Side-chain swaps in an antibody against a Synechococcus TIGR03792 family protein

The target was a TIGR03792 family protein from an unclassified Synechococcus: MSDQPIAIEHLCFRVPPGGQRAFVLQDEQVWGPALHQQPGFLGKEVWLDAEDPELVHLIIRWASHAAWKAFPSEQAEALDRQMRPFYVRLEQAREYQLWQPDLLGEGQA

The starting binder was an antibody Fv: VH: QVQLVQSGAEVKKPGASVKVSCKAFGYTFRLTKRHWVRQAPGQGLEWVGWILIDIGRTNYAQKFQGRVTMTRDTSISTAYMELSRLRSDDTAVYYCARSFFSSSNAHIWGQGTMVTVSS VL: DIQMTQSPSSVSASVGDRVTIACRASESTYGSINWYQQRPGKAPQLLIYATNHLKSGVPSRFSGSGSGTDFTLTINSLQPEDFATYYCQQGYRTPLTFGGGTKLEIK

Backbone model:
Amino acid sequence: MSDQPIAIEHLCFRVPPGGQRAFVLQDEQVWGPALHQQPGFLGKEVWLDAEDPELVHLIIRWASHAAWKAFPSEQAEALDRQMRPFYVRLEQAREYQLWQPDLLGEGQA
Amino acid sequence: QVQLVQSGAEVKKPGASVKVSCKAFGYTFRLTKRHWVRQAPGQGLEWVGWILIDIGRTNYAQKFQGRVTMTRDTSISTAYMELSRLRSDDTAVYYCARSFFSSSNAHIWGQGTMVTVSS
Amino acid sequence: DIQMTQSPSSVSASVGDRVTIACRASESTYGSINWYQQRPGKAPQLLIYATNHLKSGVPSRFSGSGSGTDFTLTINSLQPEDFATYYCQQGYRTPLTFGGGTKLEIK
Repeated sequence: MSDQPIAIEHLCFRVPPGGQRAFVLQDEQVWGPALHQQPGFLGKEVWLDAEDPELVHLIIRWASHAAWKAFPSEQAEALDRQMRPFYVRLEQAREYQLWQPDLLGEGQA
Repeated sequence: QVQLVQSGAEVKKPGASVKVSCKAFGYTFRLTKRHWVRQAPGQGLEWVGWILIDIGRTNYAQKFQGRVTMTRDTSISTAYMELSRLRSDDTAVYYCARSFFSSSNAHIWGQGTMVTVSS
Repeated sequence: DIQMTQSPSSVSASVGDRVTIACRASESTYGSINWYQQRPGKAPQLLIYATNHLKSGVPSRFSGSGSGTDFTLTINSLQPEDFATYYCQQGYRTPLTFGGGTKLEIK
């Protein structure tokens, strides 16, 4: 098993008024296939902001920080070009490590 | 196809400030970092900092904290680095470089701007 | 700060040789190691990212490897255009840091 922790990518996009659905559909069409082909991609969740209807949160899980950073910048920039009409700006970009306990406990008892 | 073009060489006296520009030509991606990296004559590469173009958030190496300011004007696709209270050891070629906003691998570089600080 | 130690500082080799350049991080970078080539009088150019991924257009004679804190750049079958200085760079944590460089001189 990898000793690297799971890396979490958190993006928050502002979309045009009423544009959340259009953004989510475009994101699935544009980024979905590319991410599924990328080694180490574990999954993506889309969160619609509960307080601001113009915000869309993307939570992306990677097997490791290295797997995430291996995504080619040139490909990412090309995919973003297809996304540009669907968002106003990026509001937040944060990185996290998922806390992962070792396999301890029950198996020993 | 994307190209970064920097402002011309500068000669400054100790204590002055310099502002270097970095204009993007071709398709401009606002979801990018502009890194600034310097290289003193005959020396290696030294990271000064970056700015996230869309958000405007900056990150500076501690060595430059308090003397460097990085800004951008997205309407003209231009990033800036201003370094104040110049010293002779700030003499270097200053490069701007671009990565995707979530990356730190700079795949596009400007041609460099020579800044000479002499009394 | 993560310090990057690069060795050797220079190497002389002949066309056709295999050259290996080492880079050591002071702490784990989780494979976030990039390699740049800088020809005299030119800006650096990205060769390899994330330890072992070649940037588009980079010849396959270049390869990267490593894990933990120890990383290498290898040039198989050295060519005249490979005369340059090579830098490793960690991209894991700010401040981003470079190795001291390796100047490759062709005999």

Numbering ran sequentially along each chain, without an antibody scheme. Residues marked heavy or light belonged to the binder, and all others to the target.

The site combined a largely helical stretch from His65 to Arg81 with a strand surface that included Leu11, Phe13 and Leu90 to Arg94. The heavy chain spanned both, while the light chain lay around His65, Ala70 and the target's N-terminal loop. All structures and binding effects were computed with a model, and none was measured. Each variant was made from, and compared with, the best design so far, called the incumbent.

The first variant changed light glycine 91 to isoleucine in CDR-L3, where the glycine had only grazed His65. The swap was predicted to boost binding greatly, and this variant became the incumbent. The isoleucine packed against Lys69. Hydrogen bonds appeared from heavy Arg57 to Gln92 and from heavy Asn105 to the Lys69 backbone, while heavy Ser103 lost its bond to Ser73. Lysine's long hydrocarbon stem probably offered a nonpolar surface that glycine could not reach.

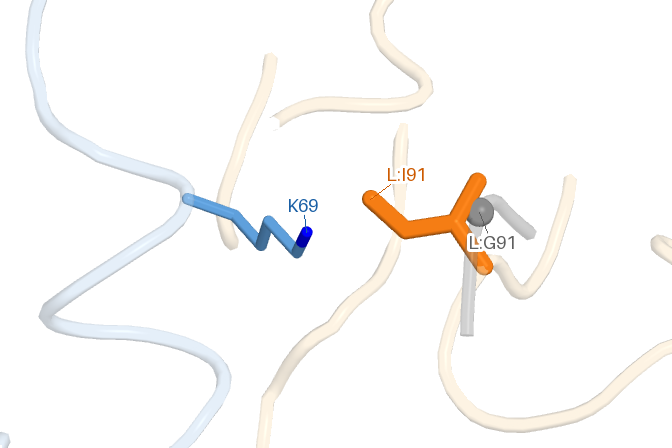
Light glycine 91 to isoleucine beside Lys69, with the old residue in gray, the new in orange and the target's in blue. These views use one predicted model apiece and draw its polar contacts as dashes; the text follows the consensus of the predictions, so the two can differ.

In CDR-L2, a swap of light alanine 50 to lysine replaced a methyl group resting on Ala70. The predicted effect was strongly negative. The lysine still touched Ala70, but the binder shifted, and heavy Ser102 and heavy Asn105 lost their hydrogen bonds to Lys69. There was probably too little room for a long, charged side chain.

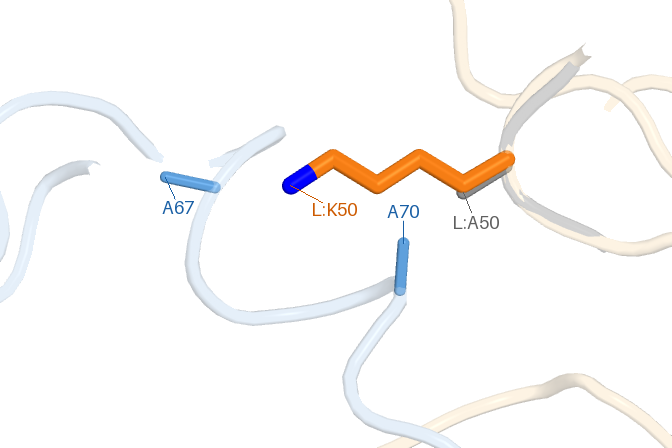
Light alanine 50 to lysine near Ala67 and Ala70, with the old binder overlaid on the new pose.

Heavy histidine 107 to arginine altered a CDR-H3 residue that lay against Ser73 and hydrogen-bonded to Glu77. This was predicted to be tolerated, without gain, so the incumbent stayed. Arginine kept the Ser73 contact and exchanged the Glu77 bond for a salt bridge to Glu74, apparently an even trade on this acidic helix.

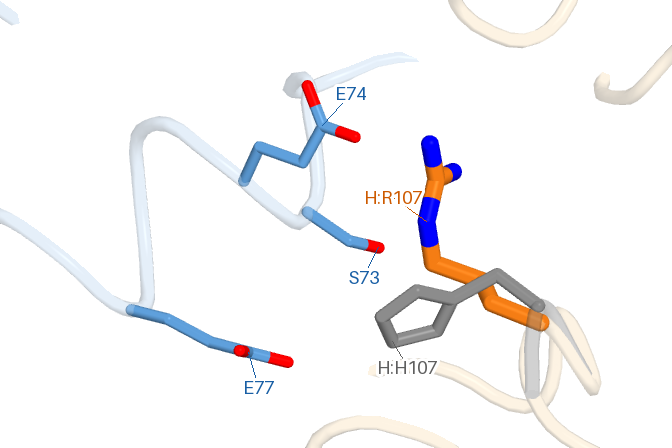
Heavy histidine 107 to arginine, with Ser73, Glu74 and Glu77.

Another CDR-H3 variant combined heavy serine 102 to tryptophan with heavy serine 103 to aspartate. The former serine had bonded to Lys69 through its backbone, and the latter had only brushed Lys69 and Ser73. Together the swaps were predicted to be severely damaging. Tryptophan reached Ala76 and added a backbone bond to Trp68, and aspartate bonded to Ser73, but heavy Phe100 lost its packing on Ala76 and Asp80. The bulky ring may have displaced the loop, or the new charge may have suited the acidic helix poorly; neither swap was tested alone.

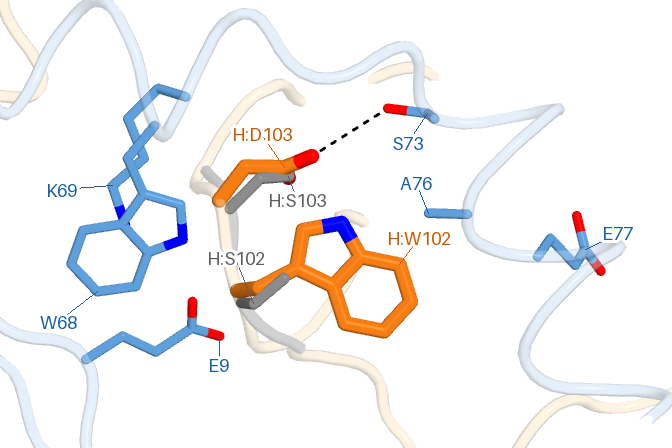
Heavy serine 102 to tryptophan and heavy serine 103 to aspartate, near Trp68, Lys69, Ser73 and Ala76.

Heavy arginine 98 to valine was paired with light isoleucine 91 to threonine. The arginine had formed a salt bridge with Glu77, and the isoleucine had leaned on Lys69. The pair was predicted to diminish binding. Both interactions disappeared, leaving valine scarcely touching Glu77 and threonine grazing His65. The shorter side chains probably lacked the necessary reach, though the cost could not be divided between them.

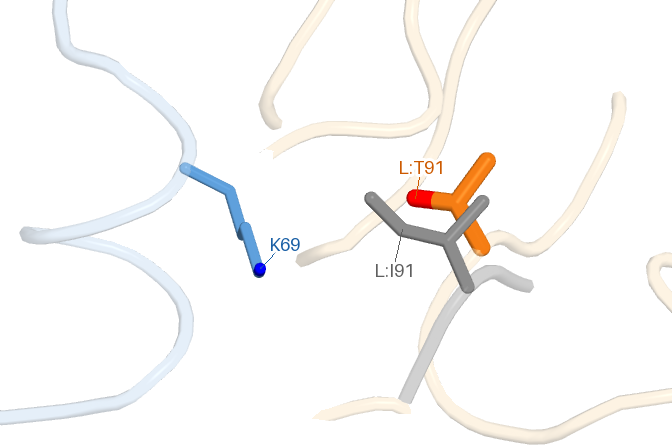
Light isoleucine 91 to threonine, next to Lys69.

Heavy serine 102 to arginine revisited the residue whose backbone bonded to Lys69. The predicted effect was neutral, and serine was kept. Arginine formed a salt bridge with Glu9, packed against Leu11 and Trp31, and added a backbone bond to Trp68. However, heavy His107 lost its hold on Ser73 and Glu77, and heavy Lys33 came near the similarly charged Lys69. Costs elsewhere may have cancelled the local gains.

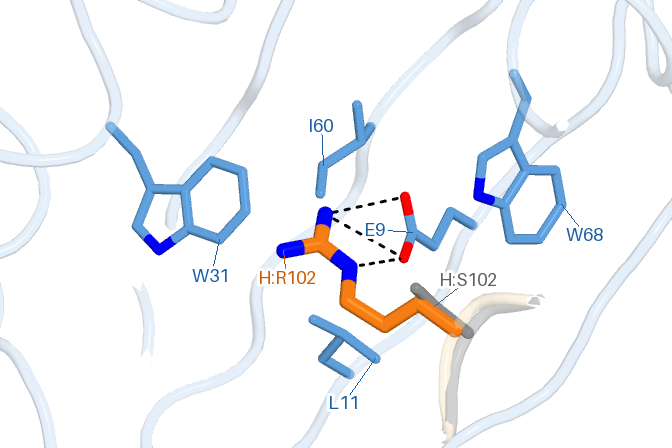
Heavy serine 102 to arginine among Glu9, Leu11, Trp31 and Trp68.

In CDR-L1, light tyrosine 30 to leucine replaced a ring lying against Gln4 and Pro5. This swap was predicted to diminish binding sharply. Leucine touched the same residues, so the contacts did not explain the drop. One possibility was that a flat aromatic face fitted the proline better than a branched side chain did.

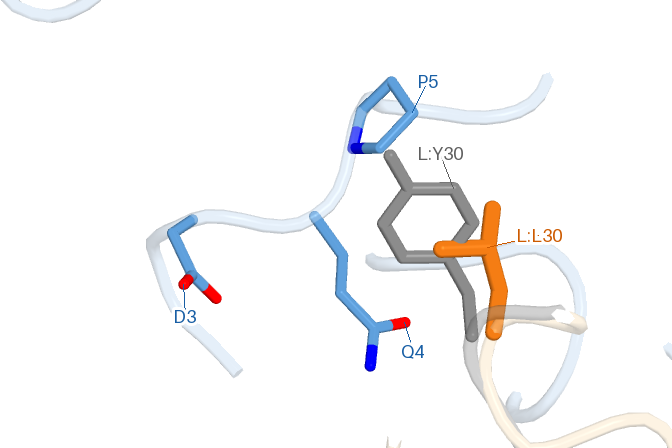
Light tyrosine 30 to leucine, with Asp3, Gln4 and Pro5.

Light tyrosine 49 to phenylalanine removed the hydroxyl from a framework residue that touched Ala70. It was predicted to make little difference and was not carried forward. Phenylalanine kept that contact and also met Pro72, suggesting that the ring was sufficient here.

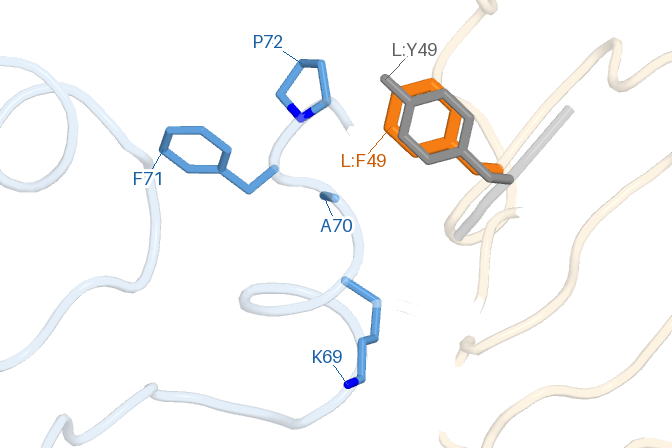
Light tyrosine 49 to phenylalanine, alongside Lys69 to Pro72.

Heavy arginine 30 to leucine changed a CDR-H1 residue that hydrogen-bonded to the Val88 backbone. The swap was predicted to be tolerated, and the incumbent stood. Leucine found no stable partner, and neighboring heavy Leu31 lost contact with Tyr87. The arginine's bond seemed to have offered little net benefit.

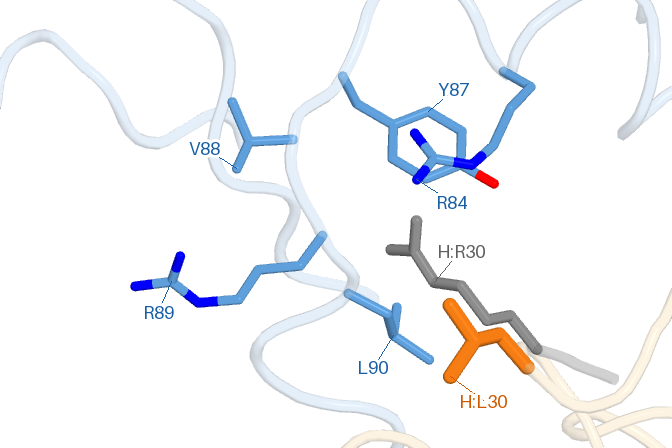
Heavy arginine 30 to leucine, near Arg84, Tyr87 and Val88.

In CDR-H2, heavy isoleucine 55 to leucine moved the branch point of a side chain packed along Leu90, Glu91 and Gln92. The predicted effect was negative. Leucine kept the same partners, so the local contacts gave no clear cause. Isoleucine's shape may have matched the strand more closely, and a renewed approach of heavy Arg30 to Arg84 may have added repulsion.

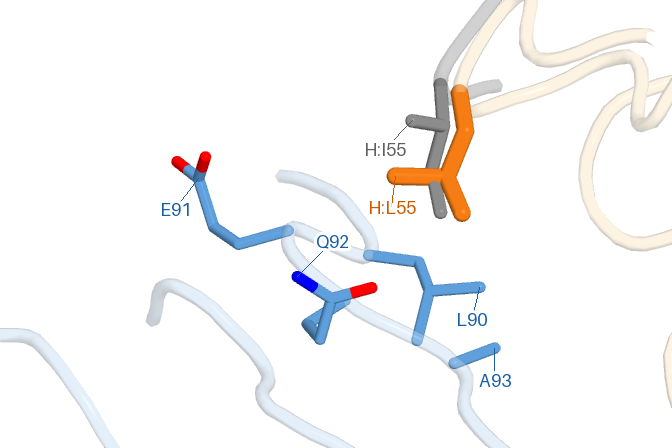
Heavy isoleucine 55 to leucine, against Leu90 to Ala93.

Light alanine 50 to glycine removed the methyl group that sat on Ala70. This was predicted to be highly damaging. Glycine made no lasting contact, and hydrogen bonds were lost from heavy Arg57 to Gln92 and from light Tyr92 to Gln97. Taken with the lysine variant, the result suggested a snug space that alanine just filled, although glycine may also have loosened the loop.

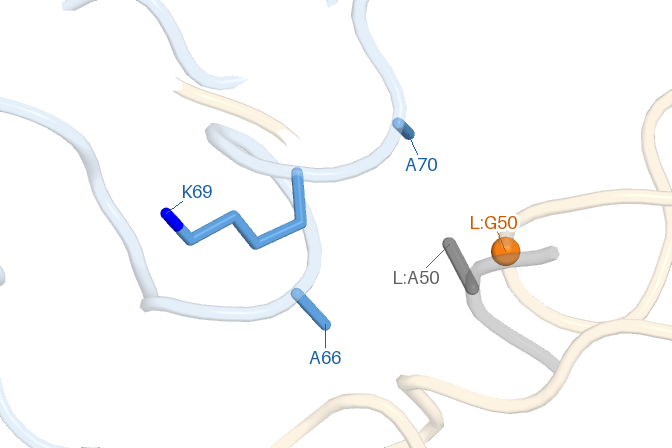
Light alanine 50 to glycine, with Ala66, Lys69 and Ala70.

Heavy arginine 30 to phenylalanine came together with heavy phenylalanine 100 to tyrosine. The arginine had bonded to the Val88 backbone, while the CDR-H3 ring had rested on Ala76, Glu77 and Asp80. The combination was predicted to be advantageous, and both swaps entered the incumbent. Heavy Tyr100 kept the packing and added a hydrogen bond to Asp80, whereas heavy Phe30 had no persistent contact. A hydroxyl meeting a carboxylate was a plausible source of the gain, but no variant isolated either swap.

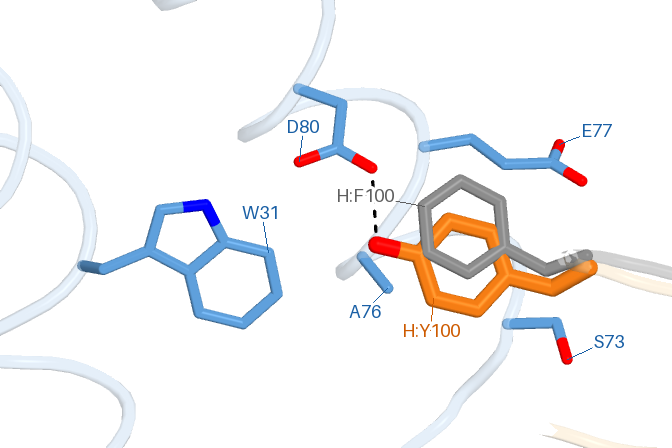
Heavy phenylalanine 100 to tyrosine, near Ala76, Glu77 and Asp80.

Light lysine 55 to arginine altered a CDR-L2 residue with no regular partner on the target. The predicted effect was negligible, and lysine remained. Arginine found no partner either, so keeping the same charge presumably left the interface much as it was.

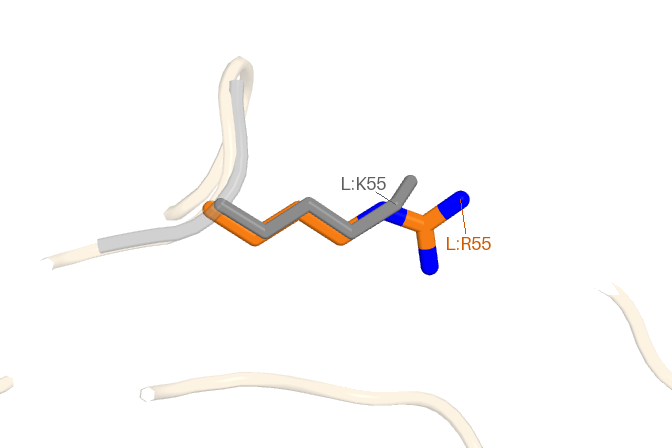
Light lysine 55 to arginine, with no target residue near enough to draw.

Heavy leucine 52 to methionine was combined with light tyrosine 49 to phenylalanine. The leucine, in CDR-H2, had only skimmed Ala93, and the tyrosine had lain on Ala70. This pair was predicted to be tolerated but did not displace the incumbent. Methionine packed against Ala93 and phenylalanine stayed on Ala70. Since the light swap had been neutral in an earlier background, the extra methionine contact probably added little.

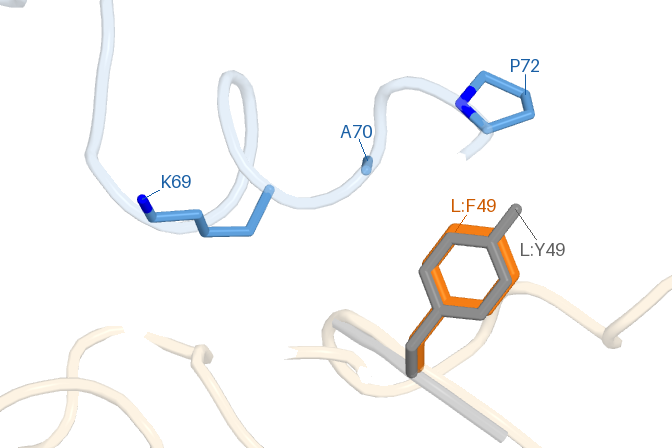
Light tyrosine 49 to phenylalanine, with Lys69, Ala70 and Pro72.

Heavy phenylalanine 101 to valine shortened a CDR-H3 side chain that touched Leu11, Leu90 and Ala93. It was predicted to boost binding, and the variant took over as incumbent. Valine made only faint contact with Leu90 and Ala93, but adjacent heavy Ser102 gained packing and a hydrogen bond with Glu9, plus a backbone bond to Trp68. Meanwhile, heavy Tyr100 lost its bond and packing with Asp80. Removing the ring may have let the loop settle into a better overall position, even at the expense of hydrophobic contact.

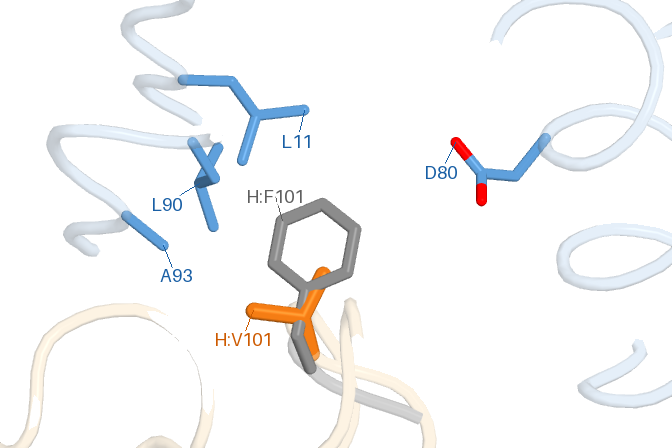
Heavy phenylalanine 101 to valine among Leu11, Asp80, Leu90 and Ala93.

In CDR-L3, light tyrosine 92 to asparagine replaced a residue that packed against His65 and hydrogen-bonded to Gln97. The swap was predicted to be damaging and was dropped. Asparagine hardly reached His65 and made no bond to Gln97. Tyrosine probably suited this spot because its ring provided packing while holding a polar tip far from the backbone.

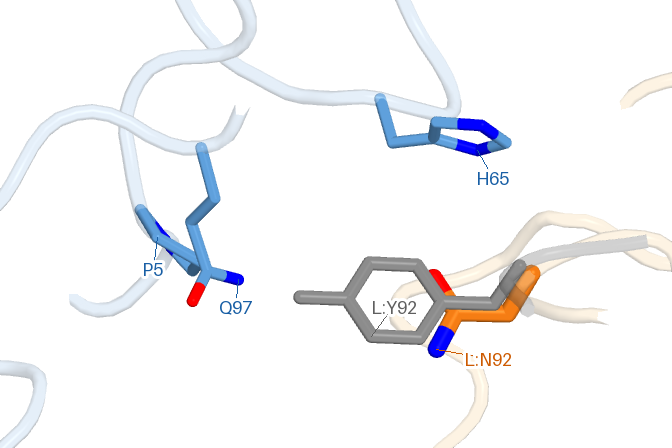
Light tyrosine 92 to asparagine, with Pro5, His65 and Gln97.

The best design overall carried light glycine 91 to isoleucine, heavy arginine 30 to phenylalanine, heavy phenylalanine 100 to tyrosine and heavy phenylalanine 101 to valine. Relative to the start, the predicted effect was strongly positive, and the interface was modelled with confidence.

Its sequence was: VH: QVQLVQSGAEVKKPGASVKVSCKAFGYTFFLTKRHWVRQAPGQGLEWVGWILIDIGRTNYAQKFQGRVTMTRDTSISTAYMELSRLRSDDTAVYYCARSYVSSSNAHIWGQGTMVTVSS VL: DIQMTQSPSSVSASVGDRVTIACRASESTYGSINWYQQRPGKAPQLLIYATNHLKSGVPSRFSGSGSGTDFTLTINSLQPEDFATYYCQQIYRTPLTFGGGTKLEIK

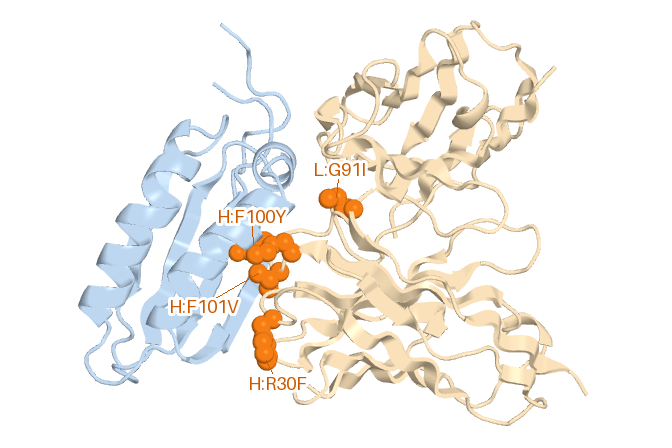
The whole final complex, with the target in pale blue, the binder in pale orange and the changed side chains as orange spheres.

On the light chain, the predictions favored close, well-sized packing: isoleucine at light 91 against Lys69, alanine at light 50 against Ala70, and tyrosines at light 30, on Gln4 and Pro5, and light 92, on His65 and Gln97. Either tyrosine or phenylalanine served at light 49.

On the heavy chain, they favored isoleucine at heavy 55 along the strand and a compact valine at heavy 101, beside a heavy Ser102 that bonded to Glu9, Trp68 and Lys69. The best model also placed heavy Leu31 on Phe13 and Leu90, bonded heavy Arg57 to Gln92 and Ala93, and surrounded Glu77 with the ring of heavy Tyr100 and the polar groups of heavy Arg98 and heavy His107. Heavy 30 and light 55 appeared permissive.

The predictions argued against lysine or glycine at light 50, removing the rings at light 30 and light 92, and leucine at heavy 55. They also disfavored tryptophan with aspartate at heavy 102 and 103, and shortening heavy 98 and light 91 together. Overall, they favored side chains that fitted without disturbing their neighbors, since an added contact alone often brought no predicted gain.